# Tuning a minibinder along the edge of a phosphatase sheet

The surface covered by this binder was a largely hydrophobic patch: an exposed β-strand, the loop and helix leading into it, and a second helix lying alongside. It belongs to a tyrosine specific protein phosphatases domain-containing protein from unclassified Gemmatimonadota.

Target sequence: MVLVDQLLDGWLGRRAPVRAAWDTWLRVRNEWAGNRPTEVESGCWIGAVPSQRRWRALEAAGVTHMVSLVGESSPPSWLASAAAVLWLPVSDRAGPALAQLRAGVEFLDAARAANRRVLVFCGSGSGRAPTLYAAWLIARDGVTPAAAIERLHDRRAIVAPTPRQLAALESWANVATDWPYSLKRRGRTVC

Starting minibinder, 65 residues: MSDYKVEVKVERNPKRIEVQISIYDKDDLDNPTFAYIFFFTPKELEEDYEAVKELVEFFKRRYRR

The predicted pose of the binder on its target:
Amino acid sequence: MVLVDQLLDGWLGRRAPVRAAWDTWLRVRNEWAGNRPTEVESGCWIGAVPSQRRWRALEAAGVTHMVSLVGESSPPSWLASAAAVLWLPVSDRAGPALAQLRAGVEFLDAARAANRRVLVFCGSGSGRAPTLYAAWLIARDGVTPAAAIERLHDRRAIVAPTPRQLAALESWANVATDWPYSLKRRGRTVC
Amino acid sequence: MSDYKVEVKVERNPKRIEVQISIYDKDDLDNPTFAYIFFFTPKELEEDYEAVKELVEFFKRRYRR
Repeated sequence: MVLVDQLLDGWLGRRAPVRAAWDTWLRVRNEWAGNRPTEVESGCWIGAVPSQRRWRALEAAGVTHMVSLVGESSPPSWLASAAAVLWLPVSDRAGPALAQLRAGVEFLDAARAANRRVLVFCGSGSGRAPTLYAAWLIARDGVTPAAAIERLHDRRAIVAPTPRQLAALESWANVATDWPYSLKRRGRTVC
Repeated sequence: MSDYKVEVKVERNPKRIEVQISIYDKDDLDNPTFAYIFFFTPKELEEDYEAVKELVEFFKRRYRR
């Protein structure tokens, strides 16, 4: 089962026409399943790759900044009404690299410092996106990986990082004590 | 100790200018390790041009090695 998933993810994610069909299928599955984004902290959401309809709702809730961890495809074009998108391409079920966690946490810290509302998303919002959000909690609040994931799971029941994703969080926890600066951009609407 | 390549792309949408700053591992150029994608109106970019330049130069300095 795991091997089949890994083969499908790798095969589907490496070809542009297949990636487009995969993205469409994920959006349809998520709509059919009722997999809505979860506001896990005030102004901070975890979710699946949003359909255009769900993006309009998040935009109306004031979301301007997003992180995509979908490695299968670049962020959807209709997100261009946002202020900023950070793309951290991670294969499904894989752990993000430390450089990706660092970039993501810096982006989220900068967005929070600028009082921006954020969405962190991946394919289903159960693995990759919670992993990055947990990395942010670890760096920001000094909690353990297990405690960070538990907080997210209490708000979003489908949160289920893979062993590789949990290992990435353990590695991150070891280096997060030297947490660095916020990314900033002068002017409006951007971190 | 990865070496990185920094790529900056600017594209026009009908009402927005998109600035993408992509950071690639030089040993793996299929996808960036990460990419920042910012959206500006022409007026916003004009007003914030120096800040955007500083941001681009920051990433170039940080990831040149």

All structures here were computed, and every effect on binding came from a calculation rather than an experiment.

In the starting model, the binder's third strand ran beside the target's strand, with binder Ala35, Ile37 and Phe39 making backbone hydrogen bonds to target Trp87, Val85 and Ala83. Binder Phe34 and Tyr36 reached toward the neighbouring helix, where binder Arg62 formed a salt bridge with target Glu106. Each variant was built on the running best and compared with it.

## P32W + F39I

Computed binding fell sharply with P32W + F39I. Binder Pro32, in the loop before the third strand, had rested against target Trp87, whereas tryptophan only grazed target Pro89 and Gln100. Binder Ile39 still touched target Ala80 but lacked the backbone hydrogen bond to Ala83.

The binder shifted, bringing its Arg16 against target Ala80 while its Thr33 and Ala35 lost their packing against target Gln100 and Trp87. Both ends of the strand seemed disturbed, though neither substitution could be blamed alone. The starting design remained the running best.

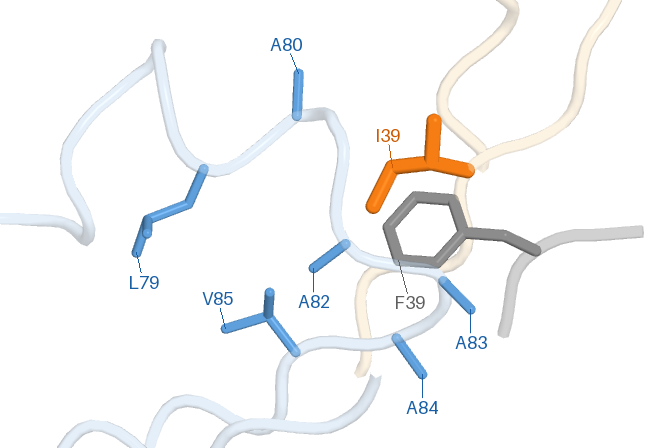
F39I, with the old side chain in gray, the new one in orange, and target residues including Ala80, Ala83 and Val85 in blue. The close-ups each come from a single predicted structure, whose polar contacts are dashed; only those that persist from model to model count as bonds in the text.

## Y36F

Y36F was predicted to diminish binding. In the middle of the binder's third strand, phenylalanine met target Leu86 and Phe107 just as tyrosine had, but the binder settled differently. The missing hydroxyl may have helped position the ring, although no hydrogen bond to the target explained it. Tyrosine stayed.

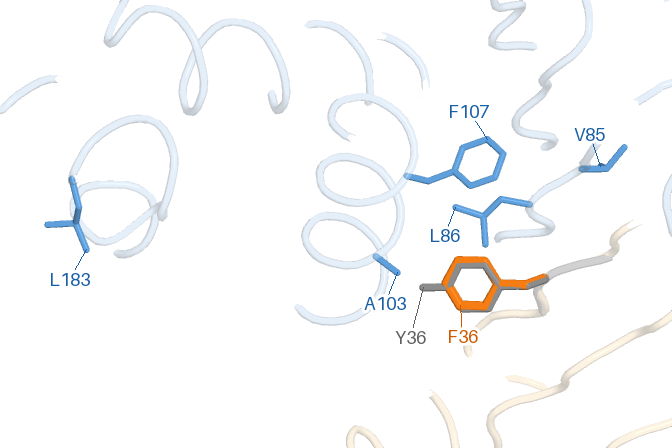
Y36F beside target Leu86, Ala103 and Phe107.

## F34M

The modelled interaction got stronger with F34M. Binder Phe34 had touched Leu88 on the target's strand and Ala103 on its helix. Methionine kept Ala103 and exchanged Leu88 for Ala99, one helical turn away, as the binder moved. A flexible hydrophobic chain may fit over these small alanines more easily than a rigid ring. This variant became the running best.

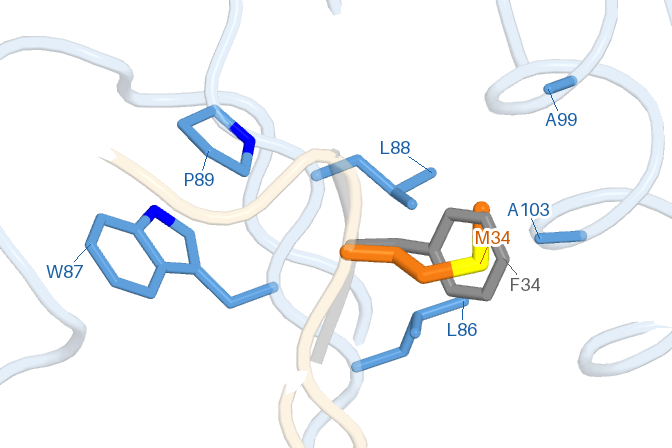
F34M among target Leu88, Ala99 and Ala103.

## A35V + F59K

A35V + F59K left computed binding about where it was. Binder Val35 retained alanine's backbone hydrogen bond and packing with target Trp87, while binder Pro32 lost touch with that residue. Position 59, in the binder's second helix, had no lasting target contact as phenylalanine or lysine. The substitutions could have been individually neutral or have cancelled out, and the pair was not kept.

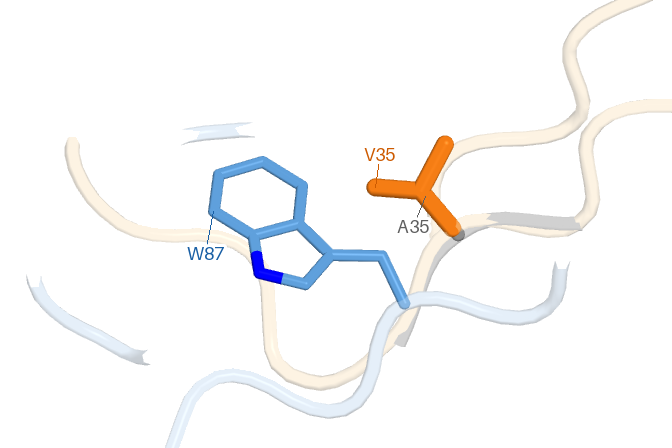
A35V next to target Trp87.

## I37Y

With I37Y, the modelled interaction was essentially unchanged. Like isoleucine, tyrosine lay against target Pro75 and Val85 and preserved the backbone hydrogen bond to Val85. This strand position apparently had room for a ring but gained nothing from it, so isoleucine was retained.

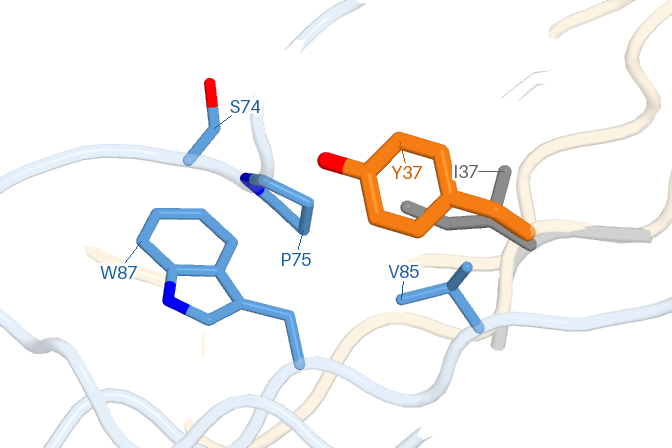
I37Y near target Pro75, Val85 and Trp87.

## Y36L

The Y36L variant was predicted to bind much more weakly. Leucine still reached target Leu86 and Phe107, but the binder moved and its Ile37 lost its packing against target Val85. A shorter, branched side chain probably could not reproduce the broad, flat surface of tyrosine. The variant was dropped.

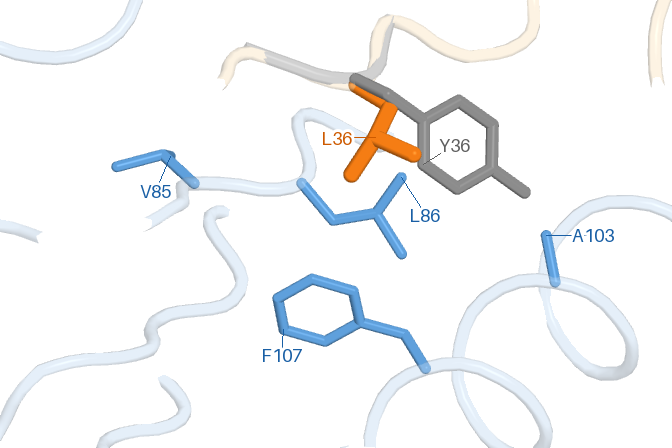
Y36L with target Val85, Leu86 and Phe107.

## Y36M

Computed binding went down steeply with Y36M. Methionine touched the same target residues as tyrosine, Leu86 and Phe107, so the contact partners did not explain the loss. Together with the phenylalanine and leucine results, this suggested that hydrophobicity alone was insufficient and that both ring and hydroxyl mattered. The running best still carried only F34M.

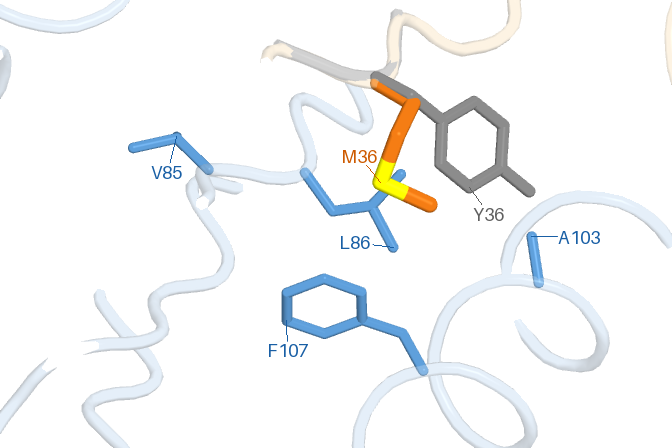
Y36M facing target Leu86, Ala103 and Phe107.

## F39V + F59M

Combining F39V + F59M weakened the modelled interaction. Binder Phe39 had covered target Ala80 and Ala82. Valine kept Ala80 and the backbone hydrogen bond to target Ala83 but no longer reached Ala82, and binder Ile37 lost contact with target Pro75.

Binder Met59, like the phenylalanine before it, had no persistent partner on the target. Reduced coverage at the strand's end was a plausible cause, though an effect within the binder's helix could not be excluded. Neither substitution was carried forward.

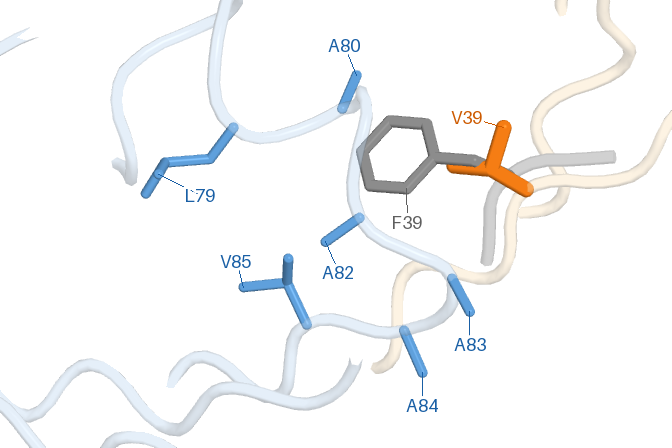
F39V beside target Ala80, Ala82 and Ala83.

## F58H

F58H made no appreciable difference to computed binding. Phe58, in the binder's second helix, had leaned on Val190 near the target's C-terminus, while the more polar histidine made no consistent target contact. That hydrophobic contact therefore seemed to contribute little. The running best stayed as it was.

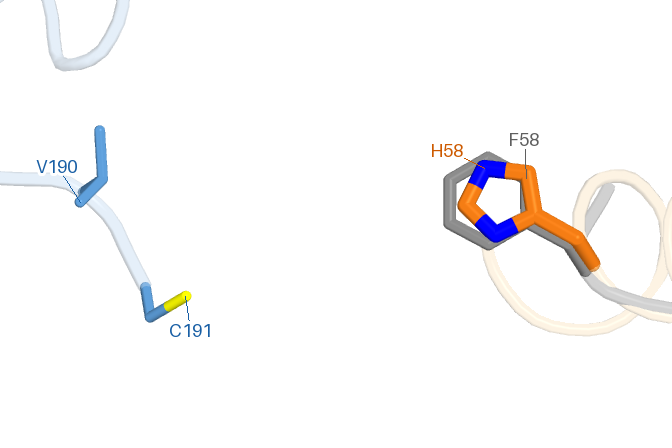
F58H near target Val190 and Cys191.

## R16P

Predicted binding was diminished by R16P. In this binder loop, arginine had rested against target Ser81, and proline touched neighbouring Ala80 instead. Proline removes a positive charge and restricts the backbone, either of which might have made the loop a poorer fit. Arginine was kept.

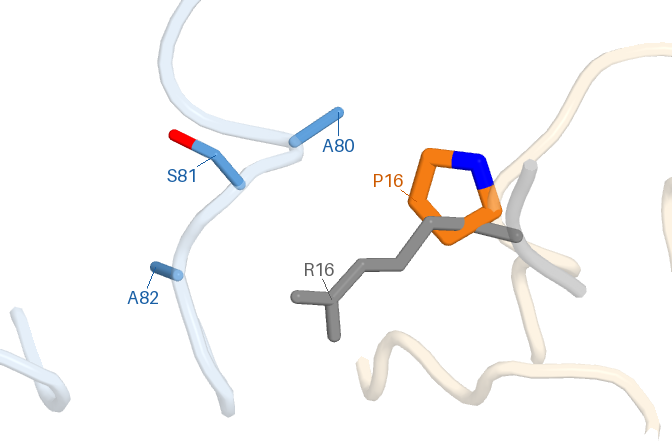
R16P alongside target Ala80, Ser81 and Ala82.

## A35V

On its own, A35V was predicted to boost binding. Valine made the same backbone hydrogen bond and side-chain contact with target Trp87 as alanine, and binder Pro32 again lost its contact there. Valine favours β-strands and offers more hydrophobic surface to an indole ring, which could account for the gain.

The result also suggested that F59K had offset this benefit earlier, perhaps by disturbing the binder's own core. A35V joined F34M in the running best.

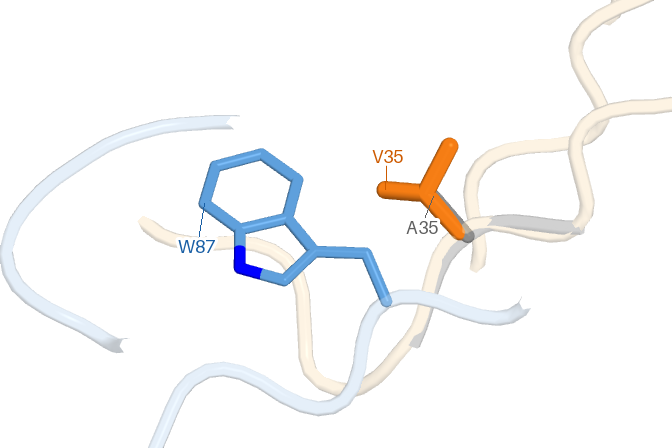
A35V and the adjacent target Trp87.

## E50D

The modelled interaction held steady with E50D. The substitution shortened an acidic side chain in the binder's second helix without changing its charge, and neither version had a stable contact with the target. It was not adopted.

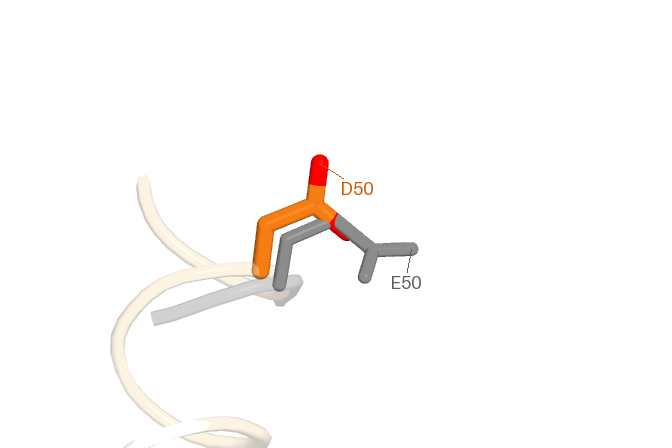
E50D, with no target residue close enough to be drawn.

## M34L + Y36R

M34L + Y36R made the modelled interaction far weaker. Binder Leu34 touched target Leu86 in place of Ala99 and Ala103, giving up methionine's hold on the helix. Binder Arg36 contacted target Leu86 and Phe107, where tyrosine in the running best touched only Leu86, and binder Phe38 came away from target Ala84.

Placing a charge against hydrophobic residues was probably costly, consistent with the other replacements of binder Tyr36, but the two effects were not separated. The pair was discarded.

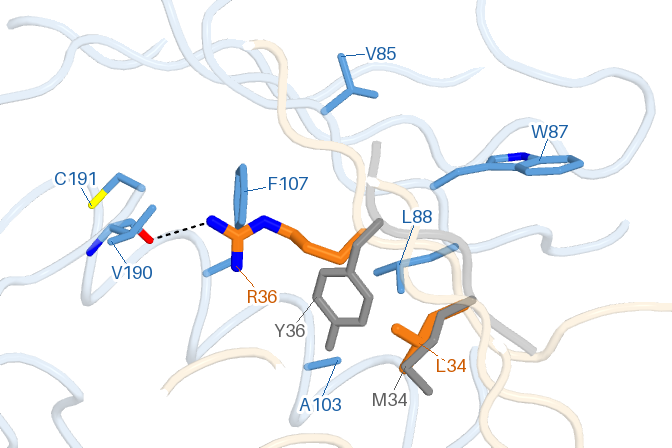
M34L + Y36R amid target Trp87, Leu88, Ala103 and Phe107.

## N13R + E54R

The variant carrying N13R + E54R was predicted to bind more tightly. Neither binder position, 13 in a loop or 54 in the second helix, had a lasting target contact before or after. Binder Arg16 even lost a hydrogen bond to the backbone of target Ala82, so the contacts did not explain the gain.

The pair made the binder more positive, which might have altered longer-range electrostatics or its own conformation. Both substitutions entered the running best, with their separate contributions unknown.

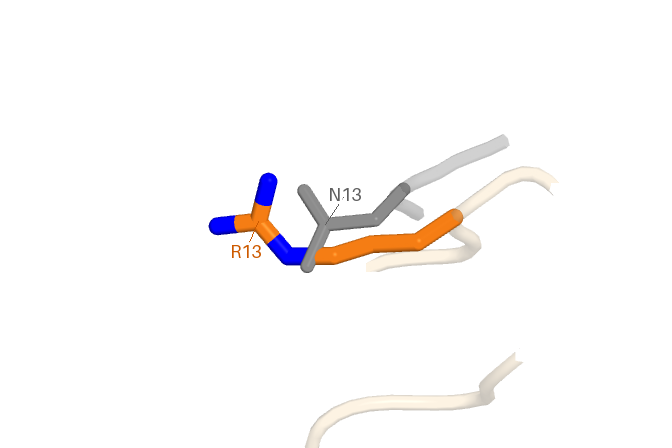
N13R, with no target residue near enough to appear.

## T33I

Computed binding went down with T33I. At the start of the binder's third strand, isoleucine preserved both the backbone hydrogen bond and the packing that threonine had made with target Gln100. The contacts gave no clear reason, although a small polar side chain may suit the glutamine's surroundings better. Threonine stayed.

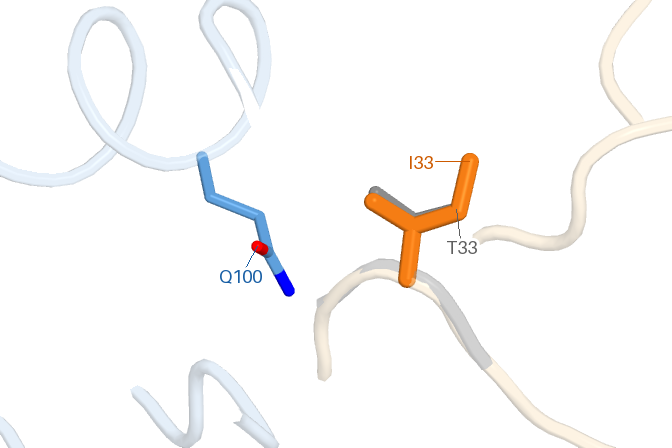
T33I next to target Gln100.

## I37Y

Made on the updated running best, I37Y was predicted to bind about as tightly as its parent. Here isoleucine touched only target Val85. Tyrosine kept that contact and its backbone hydrogen bond and also reached target Pro75, showing that an added contact need not raise computed binding. It was not kept.

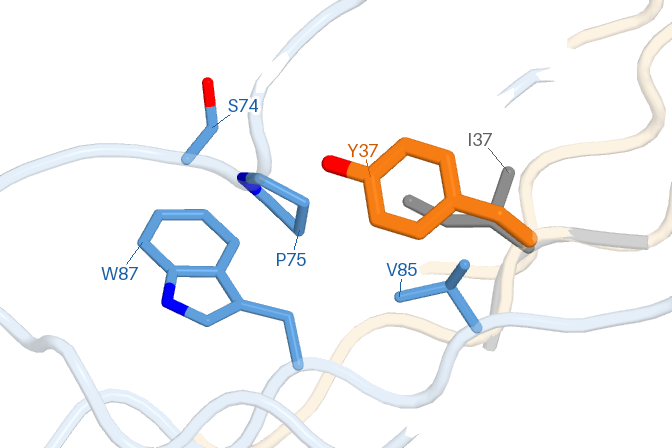
I37Y with target Ser74, Pro75, Val85 and Trp87.

## The final design: N13R + F34M + A35V + E54R

The best design overall carried N13R + F34M + A35V + E54R. It was predicted to bind far more tightly than the starting design, and its interface was modelled with confidence.

Final sequence: MSDYKVEVKVERRPKRIEVQISIYDKDDLDNPTMVYIFFFTPKELEEDYEAVKRLVEFFKRRYRR

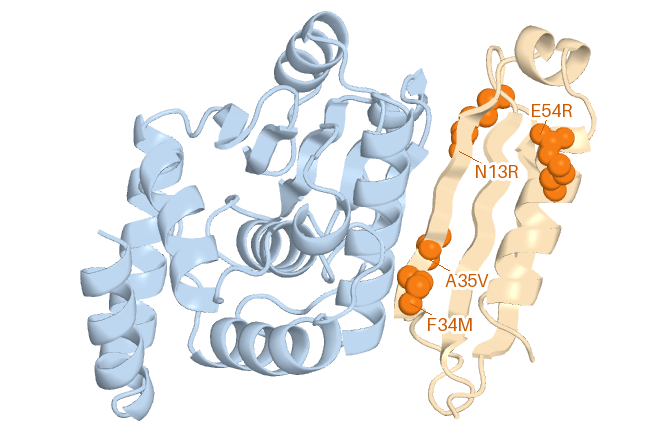
The whole final complex, with the target in pale blue, the binder in pale orange and the side chains that differ from the start as orange spheres.

## What this target wants from a binder

The predictions favoured a binder that extended the target's sheet, with backbone hydrogen bonds from binder positions 35, 37 and 39 to target Trp87, Val85 and Ala83. Valine was preferred to alanine at 35, while 37 accepted isoleucine or tyrosine. Phenylalanine at 39 covered target Ala80 and Ala82, and smaller branched replacements lowered computed binding, although both came with a second substitution.

Toward the target's helix, the models favoured threonine at binder position 33 beside target Gln100, and flexible methionine at 34 over target Ala99 and Ala103. Binder Tyr36, against target Leu86 and Phe107, appeared especially demanding. Binder Phe38 on target Ala84 and the salt bridge from binder Arg62 to target Glu106 completed the interface. Neither binder residue was varied, and Arg62 also sat near the like charge of target Arg102.

Away from the contacts, the predictions favoured arginines at binder positions 13 and 54 as a pair. They argued against proline at 16, isoleucine at 33, changes that disrupted the strand pairing and, most consistently, trading the tyrosine at 36 for an aliphatic or charged side chain.